# A nanobody against a DUF3060 protein, side chain by side chain

Our target is a DUF3060 domain-containing protein from Mycobacteriaceae. The site we care about is a set of strands rich in serine and threonine, together with loops that offer glycines, valines and a phenylalanine.

Here is the target sequence: MPPGSTFSVSGTHKQVAVYCDECSVNVSGVSNTVEILGNCDTLTVSGVENAVTVDTAVKIGVSGFDNRVTYHSGEPDVSKSGNNNTVQQG

And here is the starting binder, a nanobody of 121 residues: QVQLQESGGGLVQPGGSLRLSCAASGFTDFNPLMYWVRQAPEKGLEWVSVIDWDGGDAYYADSVKGRFTVSRDNAKNTLYLQMNSLKPEDAAQYYCAKVELDKYGIPYLVRGQGTQVTVSS

Backbone model:
């Protein structure tokens, strides 16, 4: 996949796994579970009660409510807005 | 540019009902979700309901399930929130909301000016 590709998840109660090699991932929806394997450039999450994991990311932006984002390693640039969103290393 | 305008708030007795409206325009980056959210004095912003624009499916916070119903009028680009069996803890400023991306691709929440709901005997 060429660098700069974007993958989007929207909808409700979806379970998605995607491989990312310097791509961008957008998650917008309700109660989705998304696993991102590899090195993401930009991860954006907006919606309600989404659970997203990523191996690494350069940037993570979260907006909305009750979203949980976990990155496994690295030092992403994190932006949060809305309420009760978490971004943690795990 | 997205513009949102809420109306229909007011004073109601416990157990009463209100219907809120949200006039929406200027959807330039179509996202599938629209929200009703509320904020009580000295509290954070709390989501109340979400409607999936494409499929029309609606989701509710546990605190309002069975009492609140979101709907839309396709001809008017208007969302409604029917609030029944209102409780004092439902008193808040109510907003409709949508997530948009800024020019740098960073998500932020857009909301209107809000409409006040007061529940008192």
């Amino acid at each position: 996949m060429p660098p700069g590709s974007t993958f989007s998840v929207s909808g409700t109660h979806k379970q998605v796994a995607v491989y990312c090699d310097e791509c961008s991932v957008n998650v917008s929806g309700v109660s989705n579970t998304v696993e991102i394997l590899g090195n993401c450039d930009t991860l954006t999450v907006s919606g309600v009660e989404n659970a997203v994991t990523v191996d690494t990311a350069v940037k993570i932006g979260v907006s909305g409510f009750d979203n949980r984002v976990t990155y496994h390693s690295g030092e992403p640039d994190v932006s949060k807005s809305g309420n009760n969103n978490t971004v943690q290393q795990g | 540019q997205v513009q949102l305008q809420e109306s229909g708030g007011g004073l109601v007795q416990p157990g009463g009902s209100l219907r809120l409206s949200c006039a929406a325009s200027g959807f330039t980056d179509f996202n599938p979700l629209m929200y009703w959210v509320r904020q009580a004095p000295e509290k954070g912003l709390e989501w109340v309901s979400v409607i999936d624009w494409d499929g029309g499916d609606a989701y509710y916070a546990d605190s309002v399930k069975g009492r609140f119903t979101v709907s839309r009028d396709n001809a008017k680009n208007t969302l409604y929130l029917q609030m029944n069996s209102l409780k004092p803890e439902d008193a808040a400023q109510y907003y409709c909301a949508k997530v948009e991306l800024d020019k740098y691709g960073i998500p932020y929440l857009v909301r209107g000016q809000g409409t006040q709901v007061t529940v008192s005997s």

Every structure and every change in binding I describe is a computational prediction, with no experiment behind it. Numbering runs sequentially along each chain, without an antibody scheme.

In the starting model, the binder's Y35, V37, L45, W47 and L109 gather around the target's F65. Binder L33 and Y59 meet nearby loops, while V99 and P107 lie against the strands. Each round makes one or more substitutions in the best design so far, which I call the template.

## CDR1 and CDR3 against the target face

We begin in CDR3. With L to S at position 109 in place, the binder is predicted to fall far short of the template. Binder L109 rests against the target's F65, and with serine there, the complex can no longer be modelled reliably. Serine plausibly gives up that nonpolar contact and supplies nothing in return.

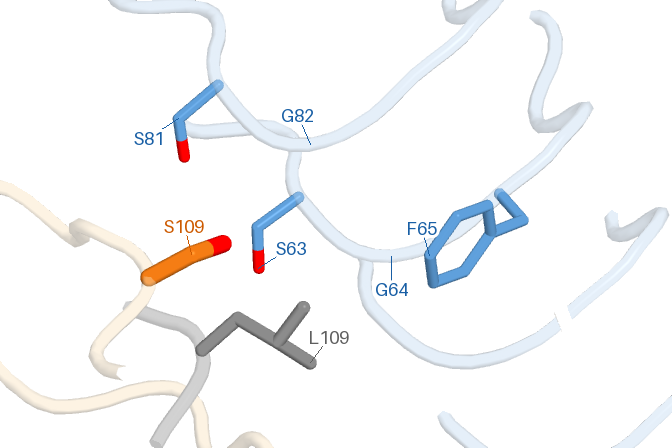
L to S at position 109 near target S63, F65 and G82, with the old side chain in gray, the new one in orange and target residues in blue. Throughout, dashed lines are the polar contacts of just the one model drawn; the text goes by what most predictions agree on, which may be fewer bonds.

Round two tries P to N at position 32, in CDR1, and the predicted change in binding is essentially nil. Neither residue keeps up a contact with the target, which may be why it matters so little. The template keeps its proline.

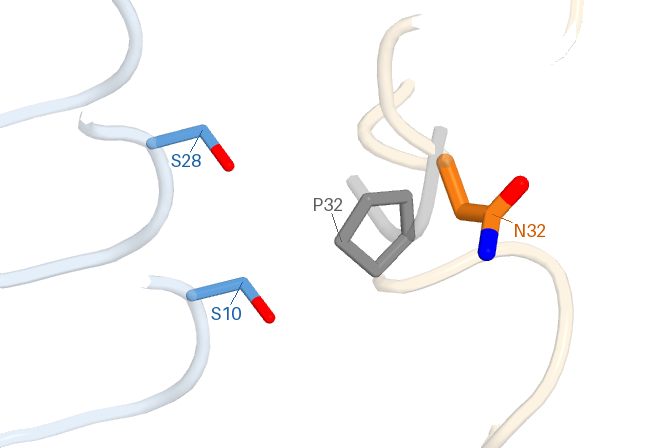
P to N at position 32, with target S10 and S28.

Round three combines L to I at position 33 and Y to I at 35, in CDR1, with G to A at 105 and P to R at 107, in CDR3. What this does to predicted binding is reduce it sharply. In the template, binder L33 touches target G29, and binder Y35 hydrogen-bonds to the backbone of target G47 while leaning on G47, V48 and F65. Binder P107 lies against target T44 and G61, and binder G105 grazes that threonine. The variant finds no dependable placement, and we can't single out a culprit.

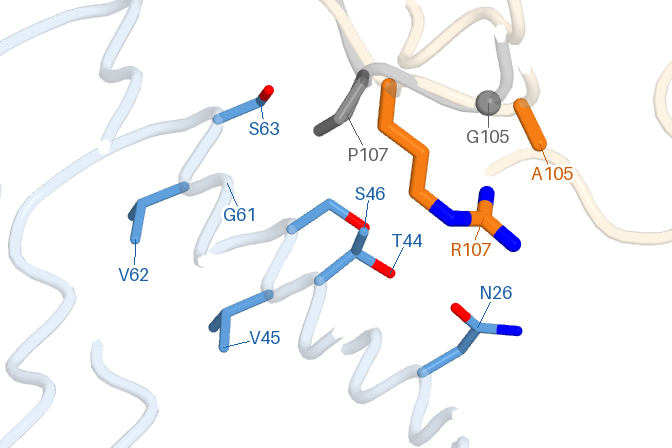
P to R at position 107 and G to A at 105, near target T44, S46 and G61.

Here's the takeaway for round four, L to D at position 109: predicted binding holds steady. The contact with target F65 goes, but the aspartate hydrogen-bonds to the backbone of target G82, and the backbone of binder P107 gains a bond to target S81. I infer that polar contacts can pay for the lost packing here. A tie leaves the leucine in place.

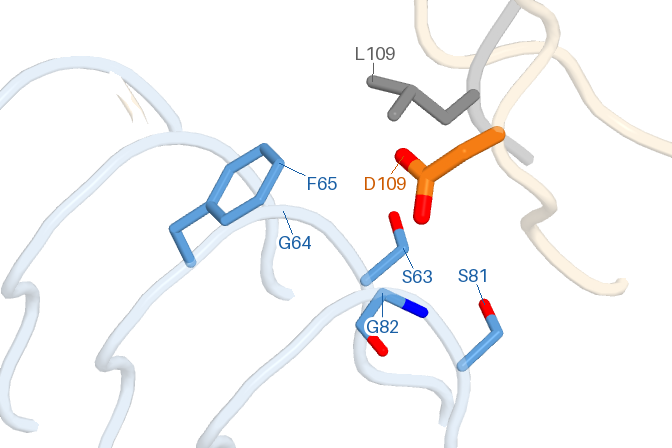
L to D at position 109, with target F65, S81 and G82.

Round five brings L to W at position 33, Y to L at 35, V to W at 50 in CDR2, and L to V at 109. The variant behaves in the model as a weaker binder, with no trustworthy docking. Tryptophans may crowd the spots where binder L33 meets target G29 and binder V50 skims target V30 and V48, while two side chains around target F65 shrink. Any of these could contribute.

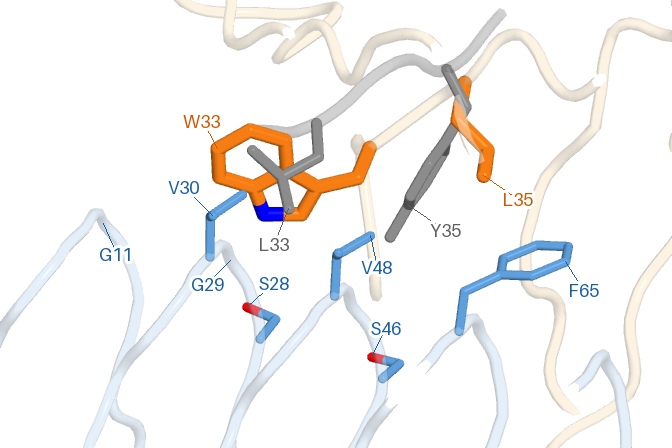
Y to L at position 35 and L to W at 33, near target G29, V48 and F65.

Round six makes P to T at position 32, Y to L at 59, G to N at 105 and Y to T at 108. The expectation from the model is that this weakens binding. Binder Y59, in CDR2, lies against target T12 and V30 and hydrogen-bonds to T12, which a leucine side chain cannot do. The other replaced residues touch little or nothing, with Y108 of CDR3 just brushing target S81. So I suspect position 59, but it isn't tested alone and the variant's placement is uncertain.

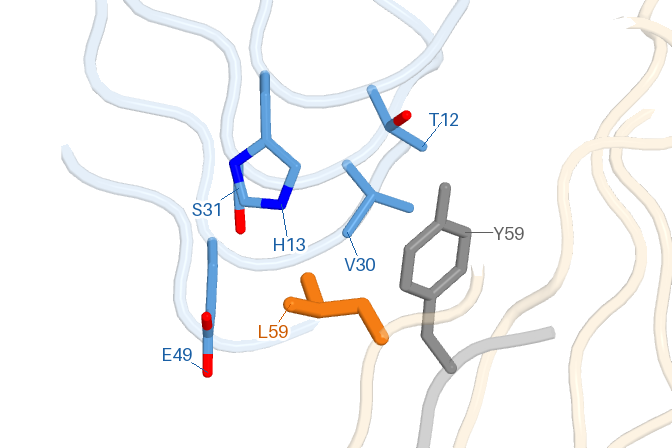
Y to L at position 59, with target T12 and V30.

In round seven, with Y to R at position 35 in place, the modelled binder appears to underperform the template by a wide margin. Tyrosine offers a flat ring to target G47, V48 and F65, plus a hydrogen bond to the G47 backbone. Arginine yields no convincing complex. It can donate hydrogen bonds too, but its flexible, charged side chain probably suits this nonpolar patch poorly.

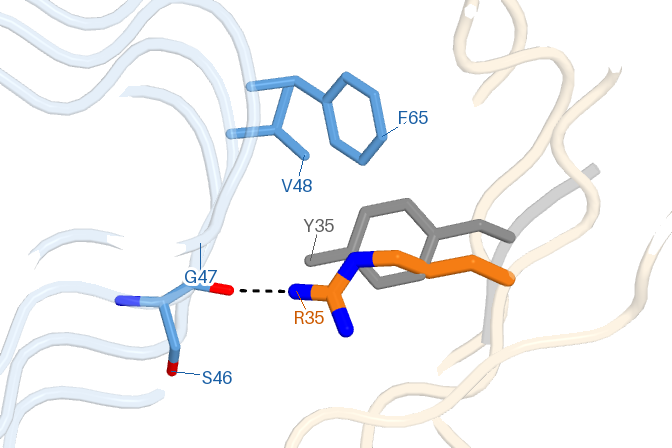
Y to R at position 35, with target G47, V48 and F65.

## CDR2 and its neighbouring loops

For round eight, D to Y at position 52 in CDR2, the computed change in binding is negligible. The aspartate has no lasting target contact. The tyrosine settles against target G11, G29 and V30, and hydrogen-bonds to T12 and the backbones of G11 and V30. The contacts don't explain the tie, so remember that a busier interface need not be a better one. We keep the aspartate.

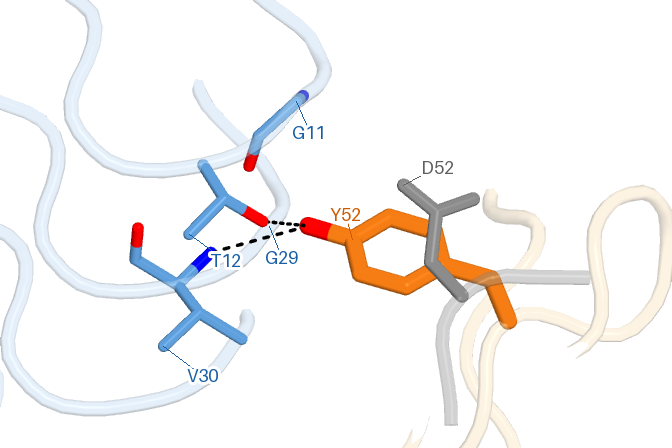
D to Y at position 52, with target G11, T12, G29 and V30.

Round nine joins L to T at position 33 with V to Y at 99, P to E at 107 and Y to P at 108. Their effect on predicted binding is to lower it, and no clear bound arrangement emerges. In the template, binder L33 meets target G29, binder V99 meets target S46, and binder P107 covers target T44 and G61. Added bulk, a new charge and a relocated proline could each upset how CDR3 lies on the strands.

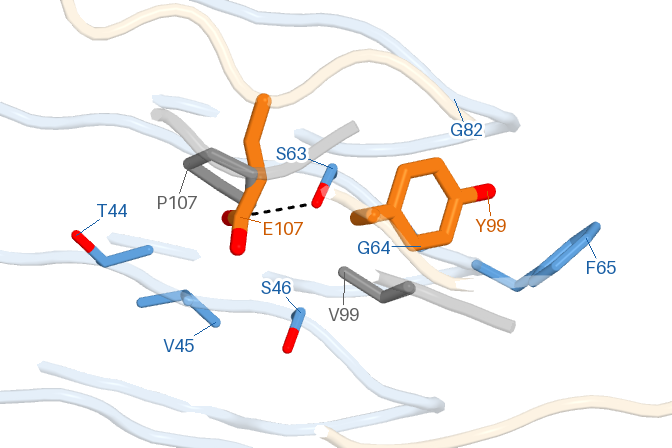
P to E at position 107 and V to Y at 99, near target T44, S46 and S63.

The takeaway for round ten, L to M at position 109, is that modelled binding stays level. Methionine, also nonpolar, keeps the contact with target F65, although binder W47 loses its hydrogen bond to target D66. It seems an adequate stand-in for leucine, but it isn't carried forward.

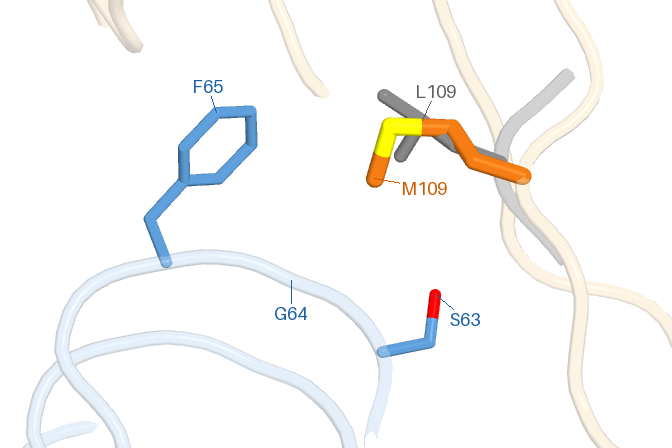
L to M at position 109, with target S63, G64 and F65.

Round eleven has Y to N at position 35, D to S at 52, V to G at 99 and Y to N at 108. This variant comes out as a severely compromised binder in the prediction, and cannot be placed with any certainty. It gives up the ring beside target V48 and F65 and the side chain against target S46. Lost packing is a reasonable reading, though we can't divide up the blame.

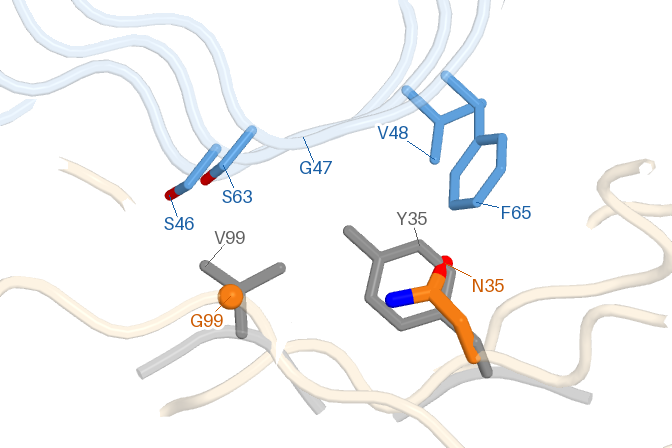
Y to N at position 35 and V to G at 99, near target S46, V48 and F65.

Round twelve takes L to Y at position 33, Y to S at 35, Y to T at 59 and Y to N at 108. My expectation, from the computed result, is that binding weakens. There is no reliable complex to inspect, but short serine and threonine side chains probably can't reach target G47 and T12 as the tyrosines do. Our template is still the starting design.

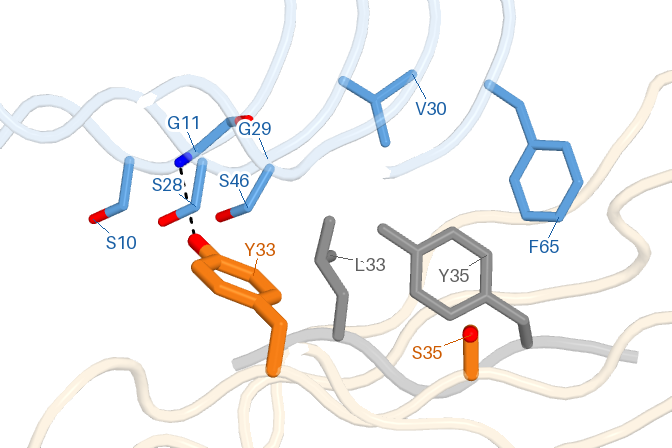
L to Y at position 33 and Y to S at 35, near target G29, V30 and F65.

## Along the serine-rich strands

In round thirteen, with V to D at position 99 of CDR3, the binder is predicted to outbind the template by a wide margin. Valine sits against target S46, whereas aspartate hydrogen-bonds to target S63, and binder Y35 now also contacts target G64. A carboxylate can accept a hydrogen bond from a serine hydroxyl, as valine's side chain cannot, so it likely matches this polar surface better. This variant becomes the template.

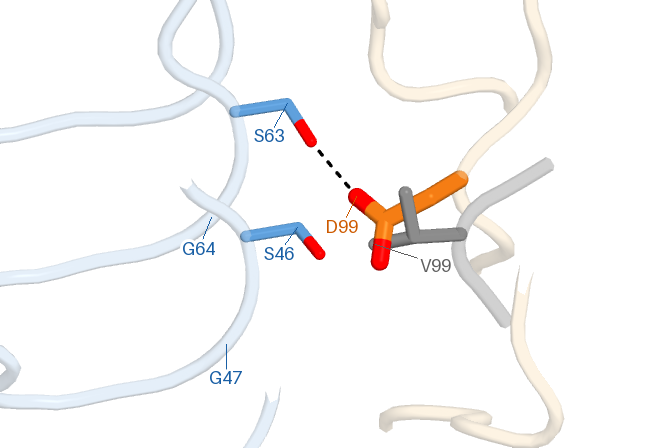
V to D at position 99, with target S46, S63 and G64.

For round fourteen, N to S at position 31 in CDR1, the predicted change in binding is a decrease. In the current template, binder N31 rests on target S28 and hydrogen-bonds to target S46. Serine only grazes them, presumably because it is too short. Binder P107 picks up a contact with target V62, apparently not enough to compensate, and the asparagine stays.

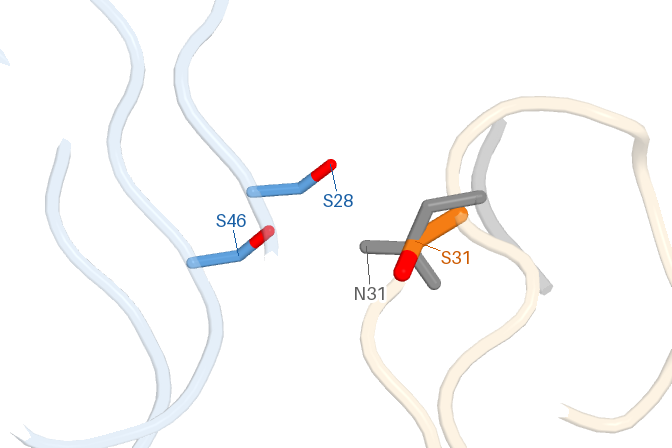
N to S at position 31, with target S28 and S46.

Round fifteen is G to R at position 105, in CDR3, and what it does to predicted binding is essentially nothing. Glycine and arginine alike make only glancing contact with target T44, so the long side chain may simply face solvent. The template is unchanged.

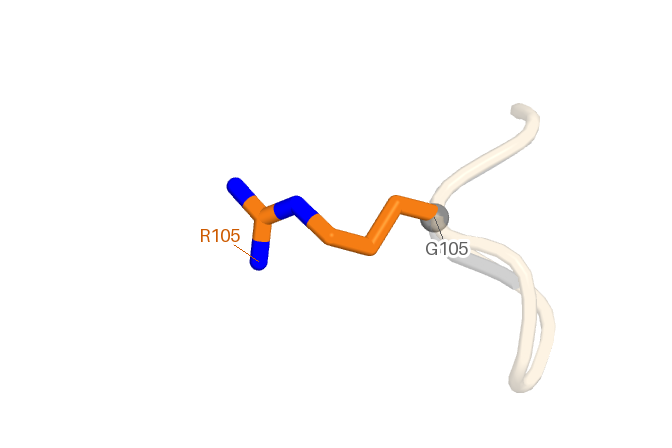
G to R at position 105, with no target residue near enough to draw.

The message from round sixteen, I to T at position 106 in CDR3, is that computed binding holds about even. Isoleucine skims target K59, G61 and S79, and threonine skims just K59 and S79. Elsewhere, binder F30 meets target T44, binder P107 meets target V62, and the backbone of binder Y104 hydrogen-bonds to target K59. Why these additions bring no gain is unclear, and we keep the isoleucine.

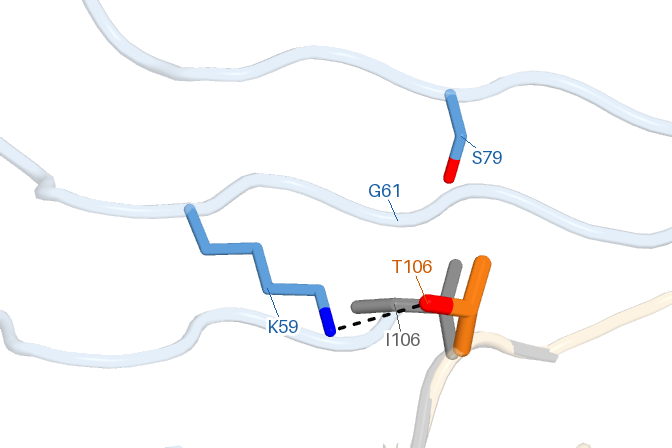
I to T at position 106, with target K59, G61 and S79.

## In and around CDR1

Round seventeen combines D to S at position 29, P to N at 32 and M to I at 34, all in CDR1, with G to S at 55 in CDR2. The variant behaves as an improved binder in the model. None of these positions holds a stable target contact before or after, so contacts offer no explanation. An effect on loop shape is possible. The substitution at 32 is neutral alone on the earlier template, and no single change can take the credit. All four enter the template.

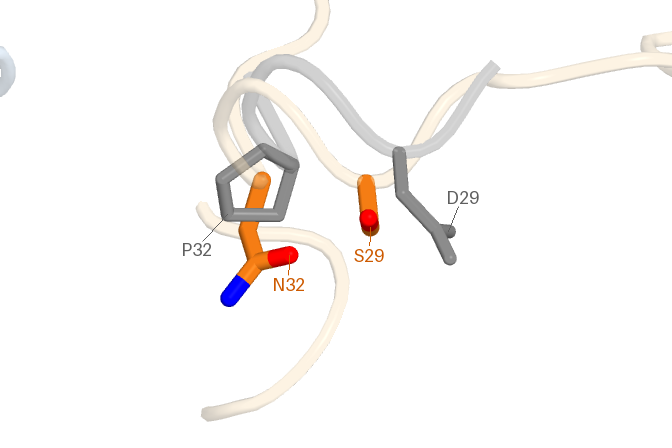
D to S at position 29 and P to N at 32, with no target residue near enough to draw.

Round eighteen is Y to M at position 35, and going by the model, I expect it to weaken binding. Methionine keeps the contact with target F65 but loses those with G47, V48 and G64, along with the hydrogen bond to the G47 backbone. Binder D99 now bonds to that backbone and presses against target S63, and binder N31 gains contact with target S28. These adjustments seem unable to replace a broad ring tipped with a hydroxyl, and the tyrosine stays.

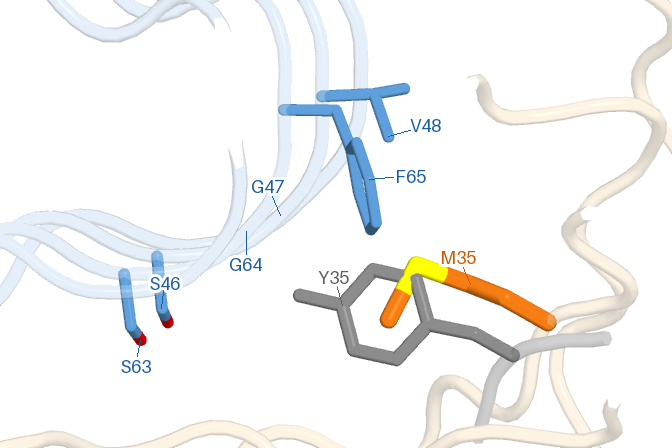
Y to M at position 35, with target G47, V48, G64 and F65.

## The interface as a whole

The best design overall comes from round seventeen, and it is predicted to bind far better than the start. It carries D to S at position 29, P to N at 32, M to I at 34, G to S at 55 and V to D at 99.

Here is its sequence: QVQLQESGGGLVQPGGSLRLSCAASGFTSFNNLIYWVRQAPEKGLEWVSVIDWDSGDAYYADSVKGRFTVSRDNAKNTLYLQMNSLKPEDAAQYYCAKDELDKYGIPYLVRGQGTQVTVSS

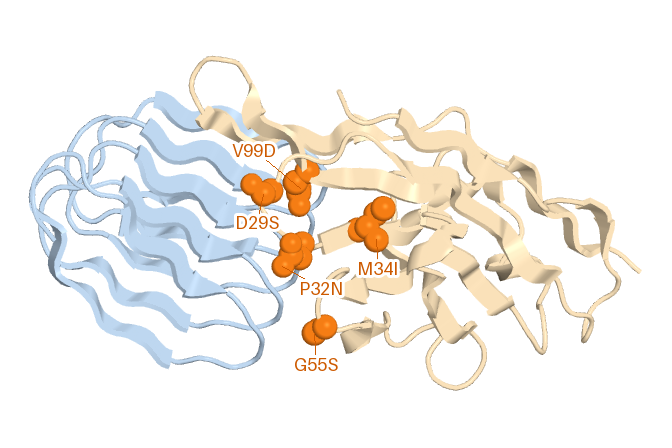
The whole final complex, with the target in pale blue, the binder in pale orange and the side chains that differ from the start as orange spheres.

So what does this target want? The predictions favor a nonpolar, partly aromatic cradle for its F65, built from binder Y35 and L109 with framework V37, L45 and W47. Position 35 prefers tyrosine, which combines broad packing with a hydrogen bond to the target's backbone. Position 109 accepts leucine, methionine or an aspartate that finds its own hydrogen bond.

Along the strands, the predictions favor polar partners for the serines: above all binder D99 for target S63, and also binder N31 for target S46. Binder F30, L33, Y59 and P107 complete the modelled interface, though, like the framework residues, none is tested alone.

The predictions argue against arginine or methionine at binder position 35, serine at 31 or 109, and replacing several contact residues at once. They show no reward for the extra contacts of tyrosine at 52 or threonine at 106. What they favor is keeping the cradle intact and giving the target's serines hydrogen-bonding side chains long enough to reach them.